# Reading a Nanobody Interface on a Ferredoxin-like Protein, One Step at a Time

The target is a ferredoxin-like protein from Cyanobacteriota.

Target sequence: MSNITQPSNFPIIDQPSSSRCVRVCQNRTCKKQGAAKVFAAFTALPIPDVTVTASSCLGQCGNGPMVLVLPDMVWYSGVKPHEVSLLIENHLLGGQRVKQMLYYRFHPQK

Starting nanobody, numbered sequentially from its first residue: QVQLVESGGGLVQPGGSLRLSCAASGFTIDDASVGWYRQAPGKQRELVARFAAYVPSYYADSVKGRFTISGDNAKNTVYLQMNSLKPEDTAVYYCNAQVAGEEYFGGAEDYWGQGTQVTVSS

Every structure and every outcome described here was computed; none was measured.

## Acidic residues in CDR1 and CDR3

It would seem that D30A together with E103Q left predicted affinity for the target lower. In the starting design, which was the first parent sequence, D30 in the binder's CDR1 formed a salt bridge with the target's K37. E103 in CDR3 paired with the target's R28 and also hydrogen-bonded to N27 and to the backbone of R28. The variant gave no dependable model. Both substitutions removed a negative charge that had faced a positive one, which may explain the drop, though the two effects cannot be separated. The parent sequence was kept.

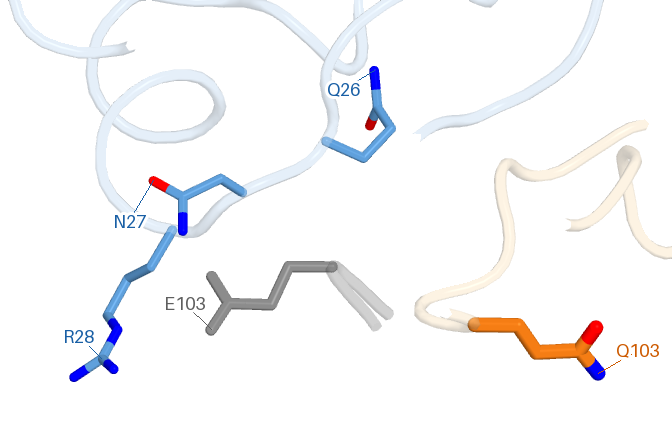
E103Q laid onto the earlier pose, with the old side chain in gray, the new one in orange and the target's Q26, N27 and R28 in blue. Dashes in these pictures mark polar contacts in a single prediction; the discussion ignores those that don't recur across predictions.

As long as D31W, Y58D and E103D were included, the binder was predicted to underperform the parent sequence by a wide margin. D31, also in CDR1, had made a salt bridge with the target's K37 and rested against A36. Y58 in CDR2 had sat against the target's P46. No reliable pose came back, so the new contacts are unknown. Tryptophan cannot replace the charge of D31, a plausible part of the loss. E103D kept its charge but has a shorter side chain. The parent sequence stayed.

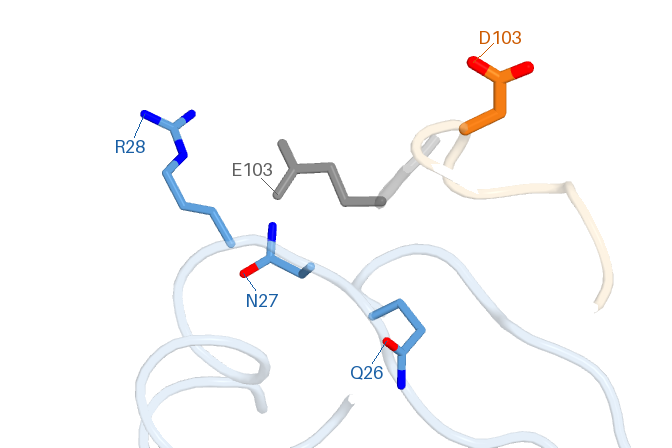
E103D laid onto the earlier pose, with the target's Q26, N27 and R28.

## CDR2 against the helix

The modeled complex suggested that A52R, Y58W and D110G, versus the parent sequence, greatly loosened predicted binding to the target. A52 in CDR2 had lain against the target's A40, and Y58 against P46. D110 in CDR3 had no steady contact to lose. The variant could not be placed with confidence. A long, charged arginine probably suited the spot beside A40 poorly, but Y58W may have contributed too. The parent sequence was unchanged.

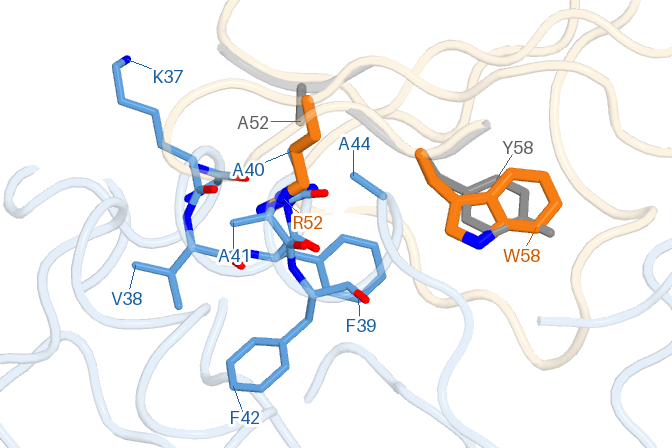
A52R and Y58W laid onto the earlier pose, with target residues from A36 to A41, plus F42 and A44.

## The CDR3 loop beside A54, S55 and S56

Probably, G106Y left the binder binding the target about as tightly, by prediction. G106 in CDR3 had only grazed the target's A54. The new tyrosine lay against S55 and S56, the pose shifted, and the binder's V55 gained contact with the target's L45. Extra contact brought no predicted gain here, and the model does not show why. The parent sequence carried on without it.

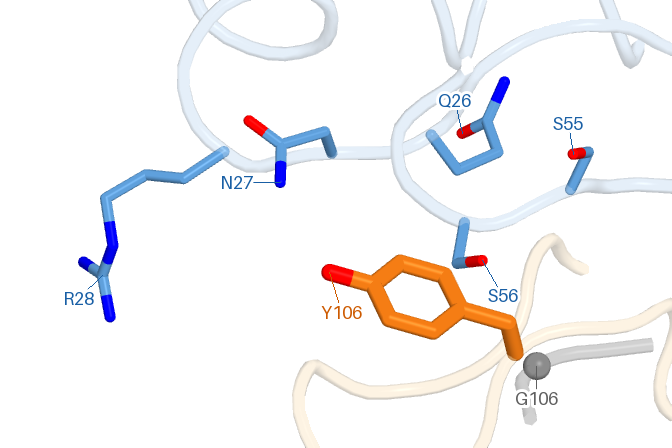
G106Y, with the target's Q26, N27, R28, S55 and S56.

It would seem that R50H with A100V left predicted affinity lower. R50 in CDR2 had used its side chain to hydrogen-bond to the backbone of the target's T43, while also touching M1 and A44. A100 in CDR3 had nestled against Q26 and F39. With no trustworthy pose for the variant, the cause is uncertain. Histidine is shorter than arginine and valine is bulkier than alanine, so either could have disturbed its contacts. The parent sequence remained.

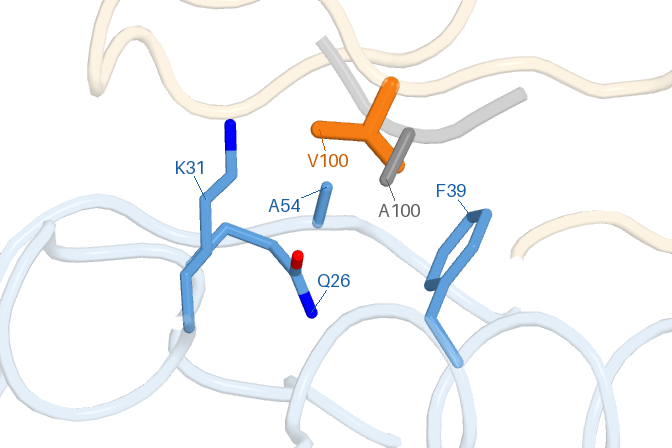
A100V, with the target's Q26, K31, F39 and A54.

As long as Y104T and G106S were included, the binder was predicted to track the parent sequence closely. Both positions are in CDR3. Y104 had made slight contact with the target's S56, and G106 with A54. Threonine and serine kept those same light touches. With so little contact at stake, a flat result is unsurprising. Neither substitution was carried forward.

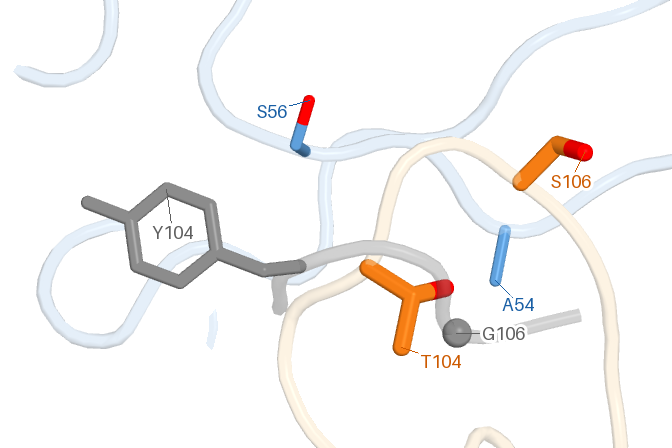
Y104T and G106S, with the target's A54 and S56.

## Small residues and R50 around F39 and T43

The modeled complex suggested that R50Y, A100M and A108M, versus the parent sequence, greatly loosened predicted binding. R50 had held the backbone of the target's T43. A100 and A108, both in CDR3, had rested against F39. No confident arrangement was found for the variant. The likeliest reading is that two long methionines crowded a surface that had been met by small alanines, though the loss of arginine could matter as much. The parent sequence held.

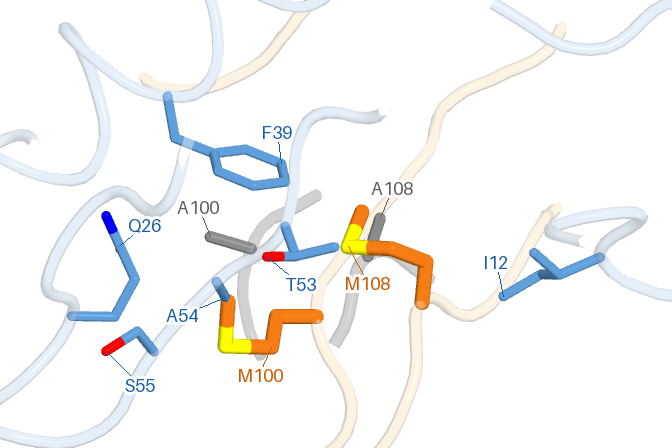
A100M and A108M laid onto the earlier pose, with the target's I12, Q26, F39, T53, A54 and S55.

Probably, S33K with A100S left the binder binding the target far less tightly, by prediction. S33 in CDR1 had hydrogen-bonded to the target's T43 and lain close to A40 and A44. Again the model gave no dependable pose. Lysine is much larger than serine and carries a charge, which may not fit beside those small residues. A100S also put a polar group near F39, so the blame is shared. The parent sequence stayed in place.

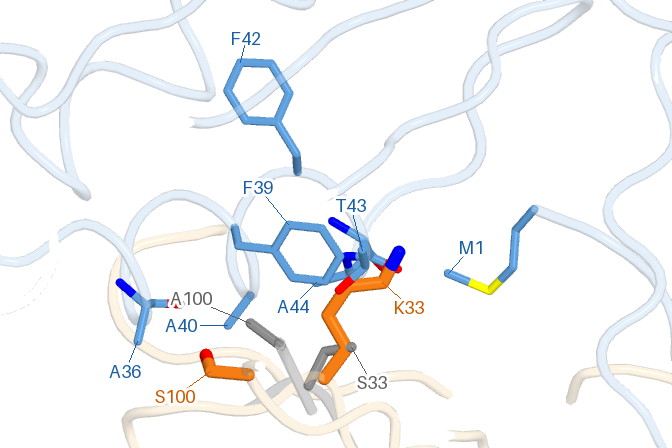
S33K and A100S laid onto the earlier pose, with the target's M1, A36, F39, A40, F42, T43 and A44.

It would seem that V55Y with Y104V left predicted affinity much lower. V55 in CDR2 had sat against the target's A41, while Y104 had only brushed S56. The variant had no reliable pose. Since Y104 had offered little contact, suspicion falls on the bulkier tyrosine at position 55, but the pair was never separated. The parent sequence was retained.

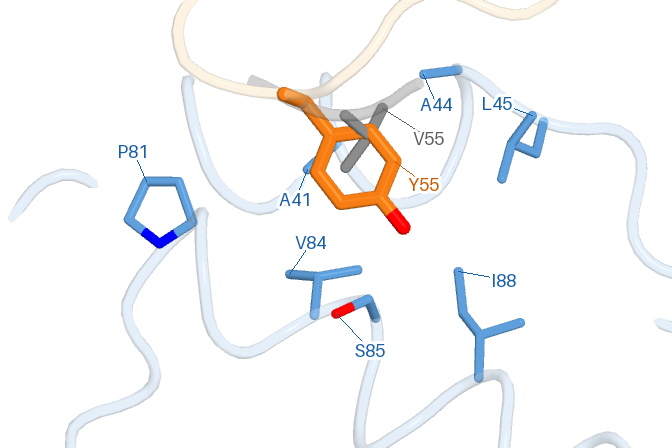
V55Y, with the target's A41, A44, L45, P81, V84, S85 and I88.

## The CDR2 tyrosines and their neighbors

As long as Y54F and G101Y were included, the binder was predicted to track the parent sequence closely. Y54 in CDR2 had lain against the target's K37 and P81, and phenylalanine did the same, suggesting that the aromatic ring matters more than the hydroxyl. G101 in CDR3 lost its backbone hydrogen bond to K31, and Y101 touched that residue only lightly. The pose shifted, and the binder's D30 now rested against K37 without its salt bridge. Why these losses cost nothing is unclear. Neither substitution was kept.

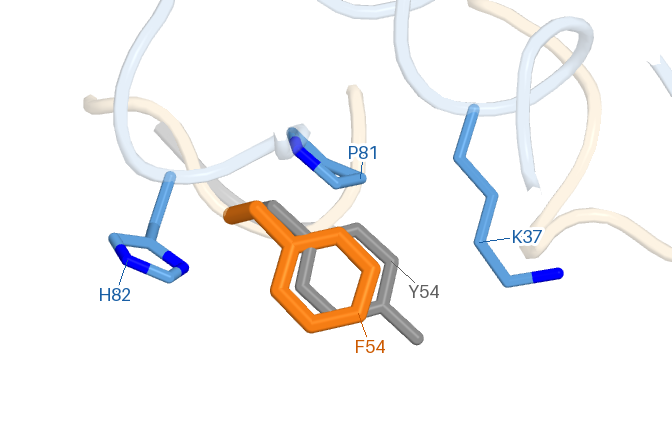
Y54F, with the target's K37, P81 and H82.

The modeled complex suggested that Y54K with Y58F, versus the parent sequence, greatly loosened predicted binding. Position 54 had faced the target's K37 and P81, and Y58 had faced P46. No confident pose emerged. A lysine at 54 would bring a positive charge toward the positive K37 and give up the aromatic ring, a likely source of trouble. Y58F removed only a hydroxyl, and its share is unknown. The parent sequence stood.

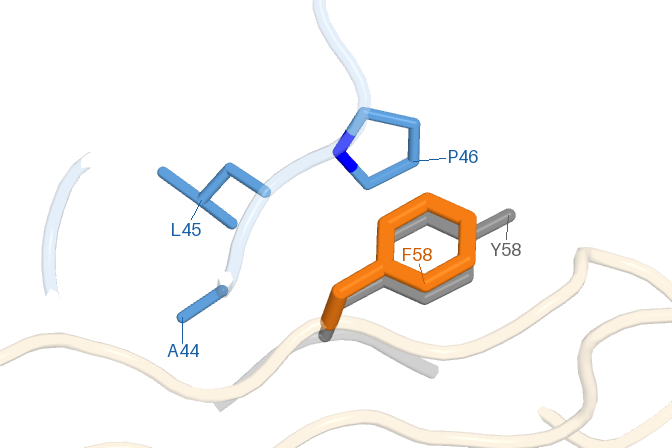
Y58F, with the target's A44, L45 and P46.

## CDR3 between positions 101 and 105

Probably, E102D, Y104G and F105Y together left the binder binding the target more tightly, by prediction. E102 had merely grazed the target's Q26 and K31, whereas D102 formed a salt bridge with K31. G104 kept a light touch on S56, and Y105 gained slight contact with A54 and S56. The pose shifted. The new charge pairing may have helped, but no single substitution can be credited. All three were carried forward in a new parent sequence.

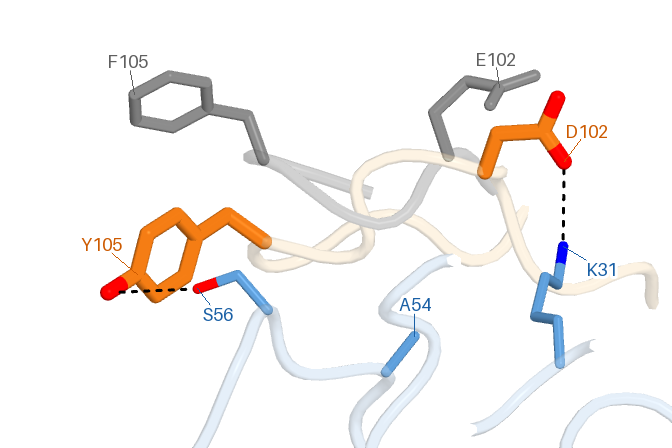
E102D and F105Y, with the target's K31, A54 and S56.

It would seem that G101P left predicted affinity higher. In this step the substitution stood alone, so the change can be assigned to it. G101's backbone hydrogen bond to the target's K31 was replaced by contact between P101 and A54, while D102 gained a backbone hydrogen bond to K31. The binder's S33 lost its contact with A40. Proline's nonpolar side chain plausibly suits alanine. P101 joined the parent sequence.

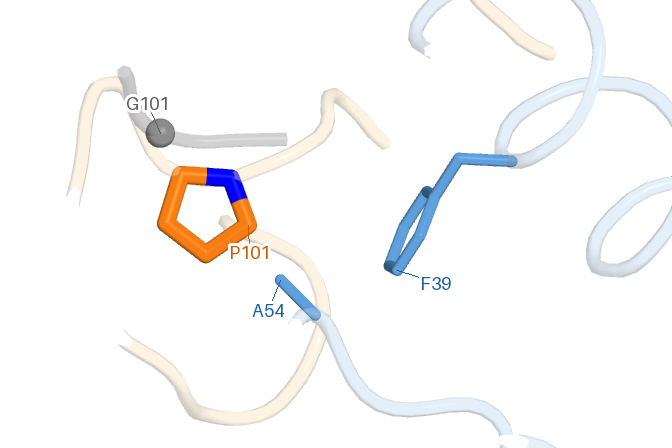
G101P, with the target's F39 and A54.

## CDR2 and CDR3 in the shifted pose

As long as V55I, D102S and G106L were included, the binder was predicted to underperform the parent sequence by a wide margin. I55 reached A41, A44 and L45 of the target, and S33 regained A40. But S102 lost the backbone hydrogen bond to K31, and L106 lost the backbone-to-backbone one with A54, lying against S55 instead. Those lost bonds may have outweighed the added nonpolar contact. The parent sequence, with D102 and G106, was kept.

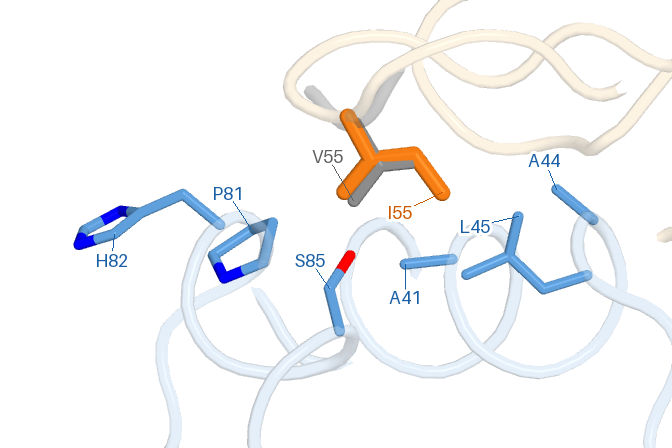
V55I, with the old binder laid onto the new pose and the target's A41, A44, L45, P81, H82 and S85.

The modeled complex suggested that D30W, Y58D and D102N, versus the parent sequence, loosened predicted binding. W30 only skimmed the target's K37, where D30 had formed a salt bridge. D58 still touched P46, and N102 kept the backbone hydrogen bond to K31. S33 lost its hydrogen bond to T43. The missing charge pair at K37 is a reasonable suspect, not a proven one. The parent sequence did not change.

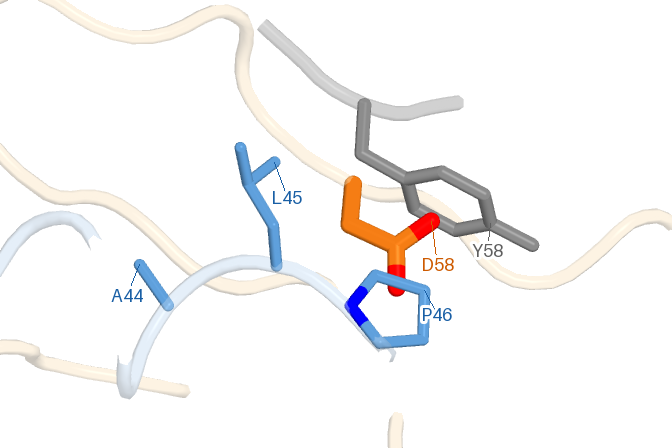
Y58D, with the target's A44, L45 and P46.

Probably, A53E with V99K left the binder binding the target more tightly, by prediction. E53 in CDR2, like A53 before it, made no steady contact with the target. K99 in CDR3 touched F39 as lightly as V99 had. The pose shifted, but these contacts do not explain the improvement. Both substitutions entered the parent sequence.

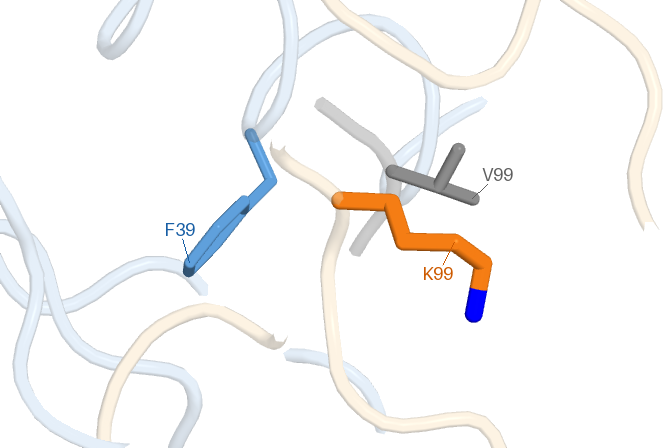
V99K, with the target's F39.

## The complete interface

That last parent sequence was the best overall, predicted to bind far better than the starting design. It carries A53E, V99K, G101P, E102D, Y104G and F105Y.

Best design: QVQLVESGGGLVQPGGSLRLSCAASGFTIDDASVGWYRQAPGKQRELVARFAEYVPSYYADSVKGRFTISGDNAKNTVYLQMNSLKPEDTAVYYCNAQKAPDEGYGGAEDYWGQGTQVTVSS

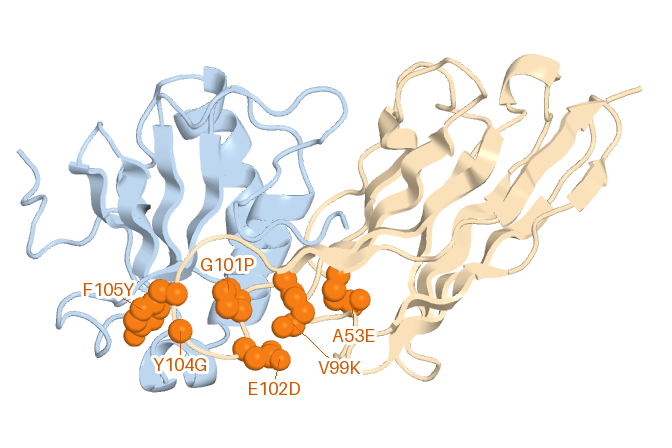
The whole complex, with the target in pale blue, the binder in pale orange and the side chains that differ from the start as orange spheres.

## What this target wants from a binder

The predictions favor acidic residues at binder positions 30 and 31, where both aspartates pair with the target's K37. Replacing either with an uncharged residue accompanied a loss, though always alongside other substitutions.

Near T43 and A44, they favor a small, polar S33 and the long, basic R50. Around F39, they favor alanine at 100 and 108: larger residues, and serine at 100, appeared only in weaker combinations.

In CDR2, position 54 wants an aromatic ring against K37 and P81, and lysine there is best avoided. Y58 beside P46 is worth keeping, since tryptophan, phenylalanine and aspartate all came with losses, none isolated. V55 also looks best left alone.

In CDR3, proline at 101 has the clearest support. D102 holds K31 through its backbone, and serine or asparagine there came with losses. Y105 ended up against Q26, A54, S55 and S56, with a hydrogen bond to N27. G106 tolerated tyrosine or serine early on, but leucine accompanied a large loss later. E103 is less certain: its early contacts are absent from the best design. The value of E53 and K99 is predicted, but remains unexplained.